Redesigning a nanobody against TomA0

The target was TomA0, a protein from Burkholderiales, and the sequence used may be a single domain of it. The site spanned strands, a helix and neighboring loops, and mixed hydrophobic side chains with charged ones. Nothing here was measured: both structures and outcomes came from a prediction model.

Target sequence: MRNQSVVEQPIAIDPSDRFVKVTRINPQGFVEFEFAIGTPELCVELMLPPTAFEEFCLAQKASRLDAFGNFVRH

Starting nanobody, 118 residues: QVQLVQSGGGLVQAGGSLRLSCAASVRISGANLMGWYRQAPGKQRELVADIFSPGIAFYADSGKGRFTISRDNAKNTVYLQMNRLKPEDTAVYYCHAMFASIDGGEAWGQGTQVTVSS

Here is the predicted structure of the unmutated complex.
Amino acid sequence: MRNQSVVEQPIAIDPSDRFVKVTRINPQGFVEFEFAIGTPELCVELMLPPTAFEEFCLAQKASRLDAFGNFVRH
Amino acid sequence: QVQLVQSGGGLVQAGGSLRLSCAASVRISGANLMGWYRQAPGKQRELVADIFSPGIAFYADSGKGRFTISRDNAKNTVYLQMNRLKPEDTAVYYCHAMFASIDGGEAWGQGTQVTVSS
């Protein structure tokens, strides 16, 4: 009868996990995206030109999320 | 408003190849992201590949090494070459674009069925 107890925190957040989700290309030609560390739900919104976005993702070793929030590398 | 018109698709035996095409109804001259999603029965729509202009291609693991995305900017068209097809590639394939235009700049194609028989 313990299986419904208060669930411990979700699987530990690993600060080395980085995520990006492209949300829009704006009228100025910038890539708007969400960037998250540890978990996709804790994100900030950023924007960069396309080539800088690609460089940022490489530098952060970020996993790409698709438009629906699914990991692309799985 | 930009419309994406898909062509290609159909029924193919396992090990076969198909090429999907997606043409934009108007010229897309600014930065853009075009690509392909797929949705198998009972599953969520998932990214297969996309490509920035300017930029490079990105591939999901499901088709990596077998699928190639390319574009022809003169025709405002993106292609997905699918080789060594497997039954698990059976899905409806959707073209998707985000582009630097007025009013949100996003479009989806109508979908095309790809069926891979064993």

Numbering runs sequentially along each chain and follows no antibody scheme. Each trial altered the baseline, meaning the best design so far, and substitutions always refer to the nanobody.

Trial 1. I56H, F99W and A100L came together. The backbone of Ile56 in CDR2 hydrogen-bonded to target Glu54, while in CDR3 Phe99 grazed target Ile25 and Ala100 rested on target Pro27. Predicted affinity went down. The variant could not be placed reliably, so its contacts offered no explanation.

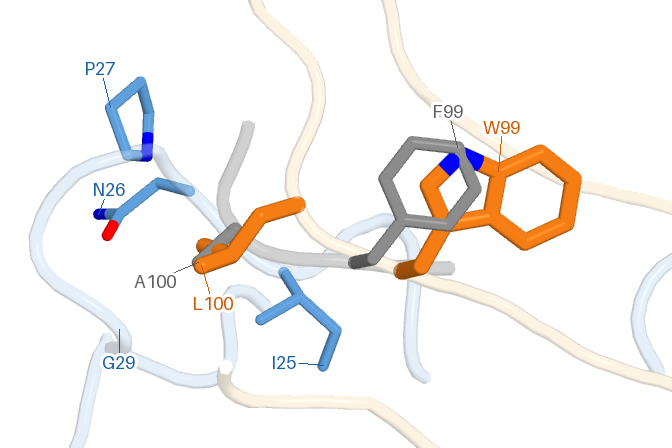
A100L and F99W near target Ile25 and Pro27, with old side chains gray, new ones orange and target residues blue. These views use one predicted model apiece and draw its polar contacts as dashes; the text goes by what most predictions agree on, which may be fewer bonds.

Trial 2. L33K, A100V and S101D altered CDR1 and CDR3. Leu33 lay loosely against target Val22, Ile25 and Arg64; Ala100 and, faintly, Ser101 touched target Pro27. The modelled interaction lost strength, and its geometry was uncertain. Lysine may have been unwelcome among those greasy and positive neighbors.

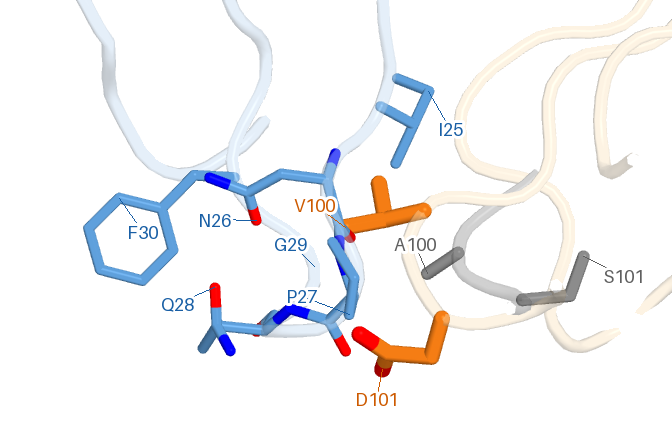
A100V and S101D, overlaid on the baseline pose, near target Ile25, Pro27 and Gln28.

Trial 3. D50R, G55S and Y59R all fell in CDR2. Asp50 formed a salt bridge with target Arg64, Gly55 brushed target Glu54, and Tyr59 had no consistent partner. The prediction was a large setback, with no dependable pose. Turning the salt bridge into a meeting of like charges was a plausible cause, though untested alone.

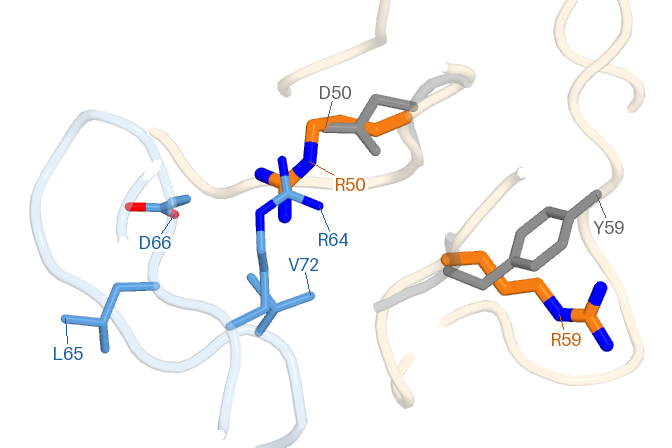
D50R and Y59R, overlaid on the baseline pose, near target Arg64, Asp66 and Val72.

Trial 4. F52Y, I56Q and A100L were combined. Phe52 in CDR2 nestled against target Ile25, Val31 and Phe53, Ile56 made its backbone bond to target Glu54, and Ala100 met target Pro27. Predicted affinity fell sharply, and the binding mode was unresolved. Tyrosine's hydroxyl may have been costly to bury in that hydrophobic patch.

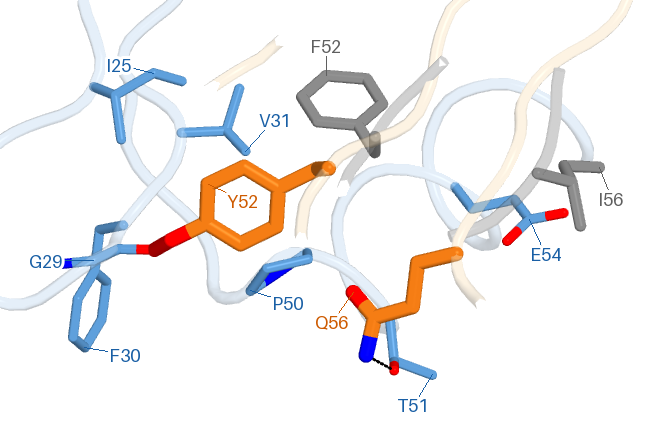
F52Y and I56Q near target Ile25, Val31 and Glu54.

Trial 5. D50E, G55K and I56K lengthened the acid paired with target Arg64 and put lysines at the CDR2 positions beside target Glu54. The computed interaction was weaker than the baseline's. No trustworthy complex emerged, so charges that looked complementary on paper were not enough.

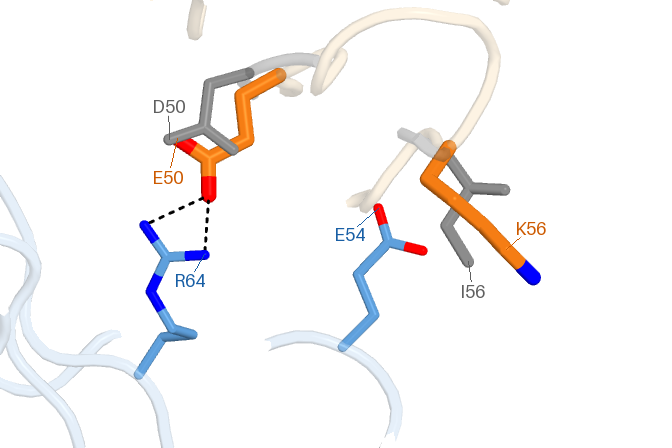
D50E and I56K near target Glu54 and Arg64.

Trial 6. A100P put a rigid ring in place of the CDR3 alanine on target Pro27. The predicted result was roughly neutral. Proline reached target Ile25 as well as Pro27. Nanobody Leu33 and Ile56 settled against target Val22 and Glu54 respectively, and the Ser101 backbone hydrogen-bonded to target Arg24. These additions brought no clear advantage, and the baseline stayed.

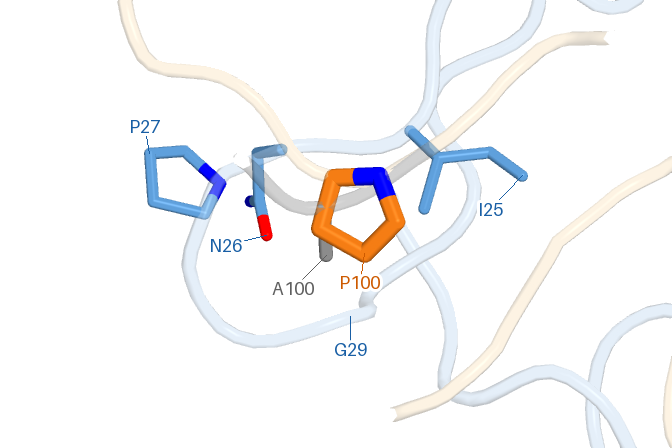
A100P near target Ile25 and Pro27.

Trial 7. L33T, Y59I and F99H changed peripheral residues. Leu33 skimmed target Val22, Ile25 and Arg64, Phe99 skimmed Ile25, and Tyr59 had no regular contact. Predicted affinity declined, and the pose was unreliable. These side chains may have mattered for loop shape despite touching so little.

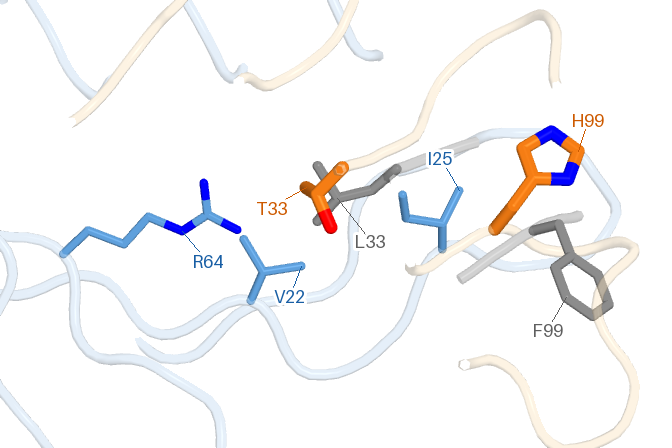
L33T and F99H near target Val22, Ile25 and Arg64.

Trial 8. A100L, now alone, enlarged the side chain facing target Pro27. The modelled interaction weakened, with no convincing placement. Since proline was tolerated, the position probably suited compact residues better than ones that branch outward. Leucine may therefore have contributed in trials 1 and 4.

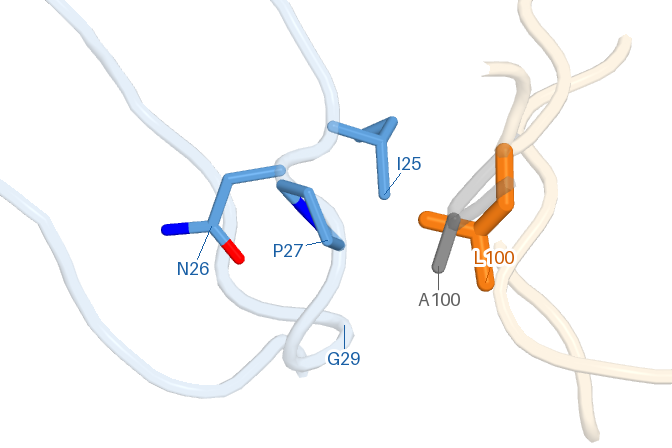
A100L near target Ile25, Asn26 and Pro27.

Trial 9. A31L, D50Q and F58K came next. Ala31 in CDR1 sat against target Gly29, Asp50 paired with target Arg64, and Phe58 in CDR2 covered target Arg64 and Val72. The prediction was a setback, without a settled pose. Removing an acid and adding a base beside that arginine may have been responsible.

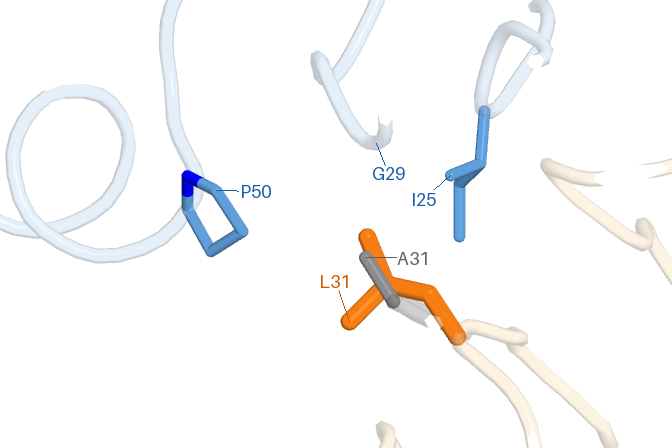
A31L near target Ile25, Gly29 and Pro50.

Trial 10. A31Y, F58Q and M98V touched every CDR. Ala31 contacted target Gly29, Phe58 target Arg64 and Val72, and Met98 target Thr23 and Arg24. Predicted affinity rose sharply. Tyr31 lay against target Val31, Pro50 and Glu54 and hydrogen-bonded to the glutamate. Gln58 kept the old partners, Val98 met target Arg24 and Ile25, and nanobody Phe52 gained target Val22 and Arg64. This trial could not apportion the credit, and all three substitutions entered the baseline.

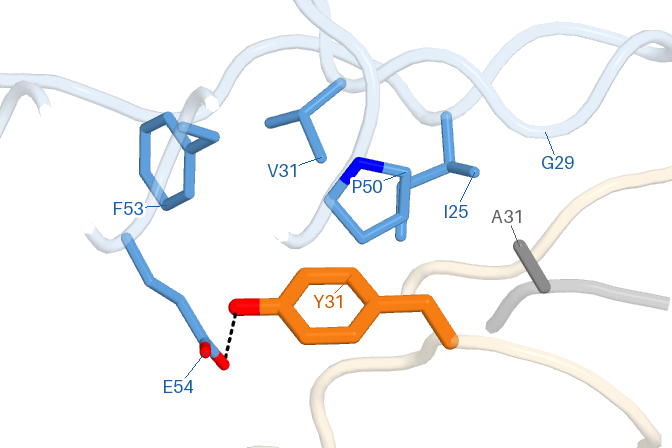
A31Y near target Val31, Pro50 and Glu54.

Trial 11. Y31K swapped the ring that touched target Val31, Pro50 and Glu54 for a flexible, positive chain. The computed interaction lost a great deal of strength. Lysine retained only target Pro50. Nanobody Phe52 traded target Val22 and Arg64 for Val31 and Pro50, while Leu33 picked up Val22. The tyrosine apparently both filled its own spot and influenced how its neighbors sat.

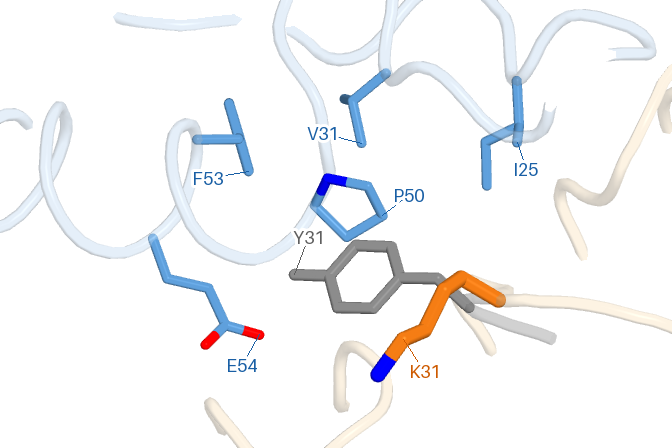
Y31K near target Val31, Pro50 and Glu54.

Trial 12. Y31R tried a longer base in place of the same tyrosine, the hydrogen-bond partner of target Glu54. The predicted result was a large setback. Arginine touched target Pro50 and formed a salt bridge with Glu54, but missed Val31, and nanobody Phe52 again left target Val22 and Arg64. Charge pairing seemed a poor replacement for the ring's fit.

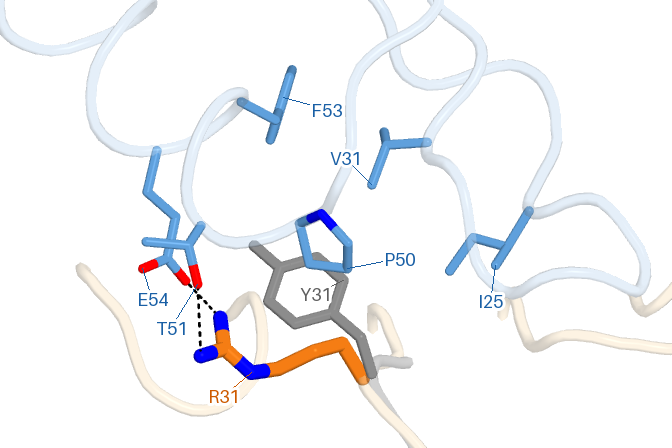
Y31R near target Val31, Pro50 and Glu54.

Trial 13. Y59D replaced a CDR2 tyrosine that in this baseline lightly touched target Val72, Arg73 and His74. Predicted affinity dropped steeply. Aspartate found no lasting partner, and neighboring Gln58 lost target Val72. Such small contact changes hardly explained the drop; perhaps the ring supported this end of CDR2.

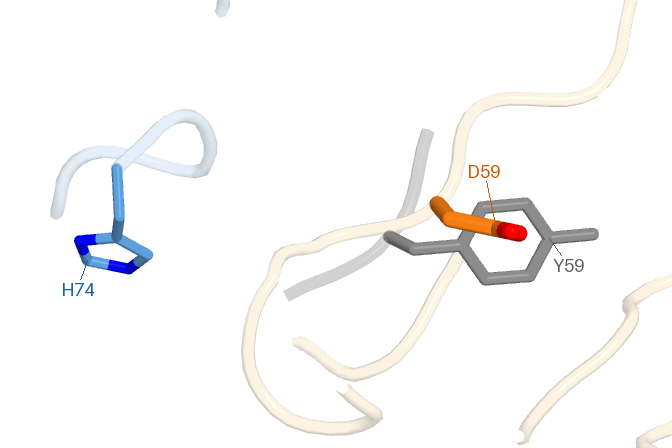
Y59D near target His74.

Trial 14. L33V, D50T and F52A shrank or neutralized residues around target Arg64. Leu33 grazed it along with target Val22 and Ile25, Asp50 formed the salt bridge, and Phe52 pressed against it and target Val22 and Phe53. The modelled interaction was far weaker, with no credible pose. Losing the ring and the charge together probably hollowed out the interface.

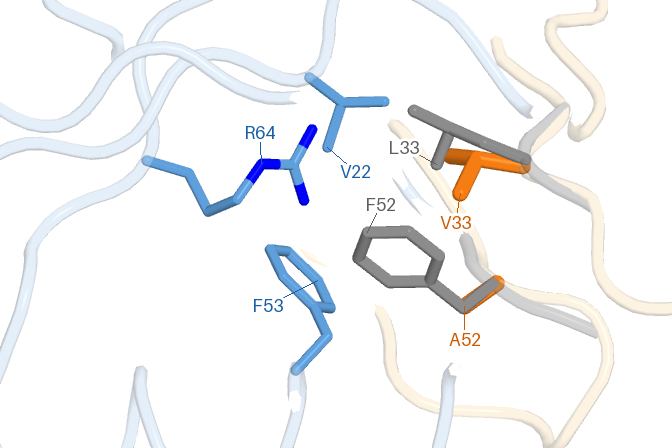
L33V and F52A, overlaid on the baseline pose, near target Val22, Phe53 and Arg64.

Trial 15. P54R replaced a CDR2 proline that by now only brushed target Glu54. The prediction was an improvement. Arginine formed a salt bridge with that glutamate and a hydrogen bond to target Thr51. Unlike Y31R, it reached the helix while giving up little packing, which likely explained the difference. It joined the baseline.

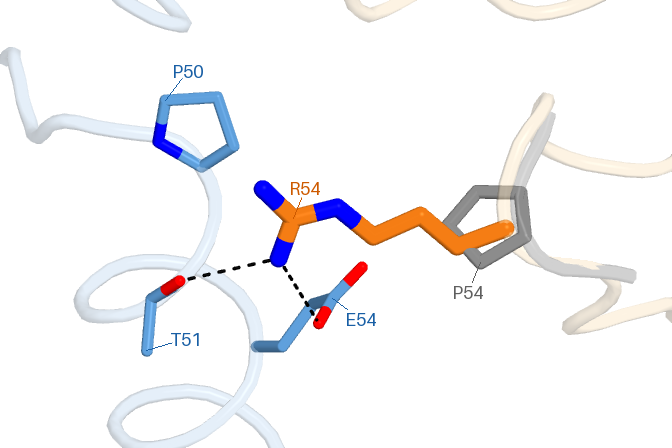
P54R near target Pro50, Thr51 and Glu54.

Trial 16. D50E, Q58D and V98M were combined. Asp50 paired with target Arg64, Gln58 leaned on target Arg64 and Val72, and Val98 on target Arg24 and Ile25. Predicted affinity went far down, and the pose was undetermined. Crowding acids around one arginine may have hurt, but no substitution could be singled out.

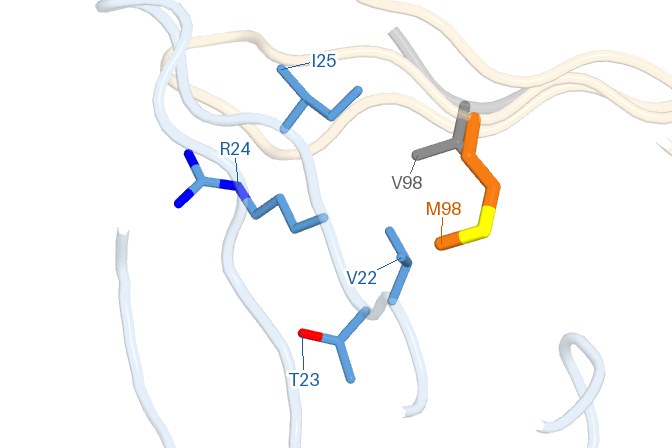
V98M, overlaid on the baseline pose, near target Thr23, Arg24 and Ile25.

Trial 17. Q58F restored the original phenylalanine over target Arg64 and Val72. The computed interaction lost much of its strength. The ring kept those partners and added target Arg73 and His74, while nanobody Tyr59 and Asp61 gained a backbone hydrogen bond and a salt bridge, respectively, with Arg73. However, nanobody Tyr37 lost its packing against target Ala67, and nanobody Arg54 lost its bond to target Thr51. The ring may have pulled the binder off its better seating, though the contacts did not fully explain the loss.

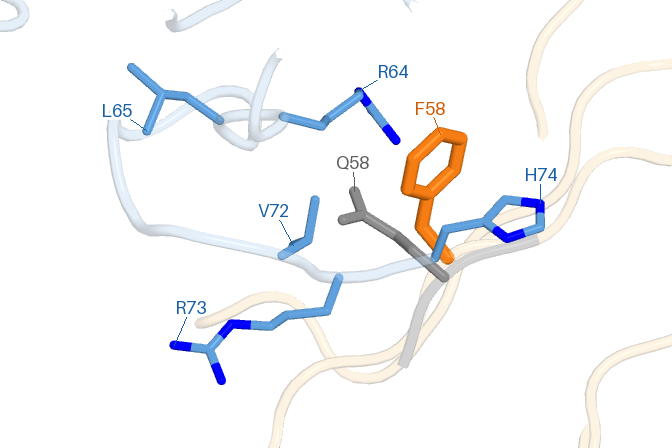
Q58F near target Arg64, Val72, Arg73 and His74.

The best design was that of trial 15, carrying A31Y, P54R, F58Q and M98V. Its interface was modelled confidently, and its predicted binding far exceeded that of the start.

Final sequence: QVQLVQSGGGLVQAGGSLRLSCAASVRISGYNLMGWYRQAPGKQRELVADIFSRGIAQYADSGKGRFTISRDNAKNTVYLQMNRLKPEDTAVYYCHAVFASIDGGEAWGQGTQVTVSS

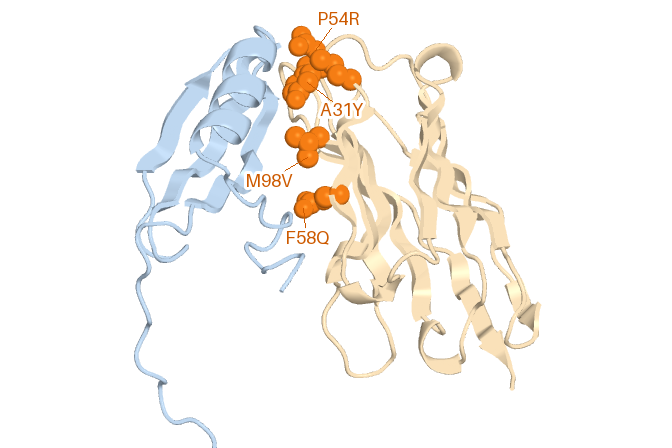
The final complex, with the target pale blue, the nanobody pale orange and side chains differing from the start as orange spheres.

For this target, the predictions favored tyrosine at nanobody position 31, covering target Val31 and Pro50 and hydrogen-bonding to Glu54. They also favored arginine at nanobody position 54, reaching target Thr51 and Glu54, and glutamine over phenylalanine at 58, beside target Arg64 and Val72.

The favored design kept nanobody Asp50 paired with target Arg64, Phe52 against target Val22 and Phe53, and Val98 against target Arg24 and Ile25, though none was varied alone. Framework residues, never varied, held the target's loop: Tyr37, Arg45 and Trp108 gathered around target Phe68, and Leu47 met target Asp66 and Val72.

The predictions argued against lysine or arginine at nanobody position 31, aspartate at 59 and, in the starting design, leucine at 100. Every combination that disturbed Asp50 or Phe52 also fared worse. Overall, they favored a well-fitted ring and a charge that cost little packing over simply adding contacts.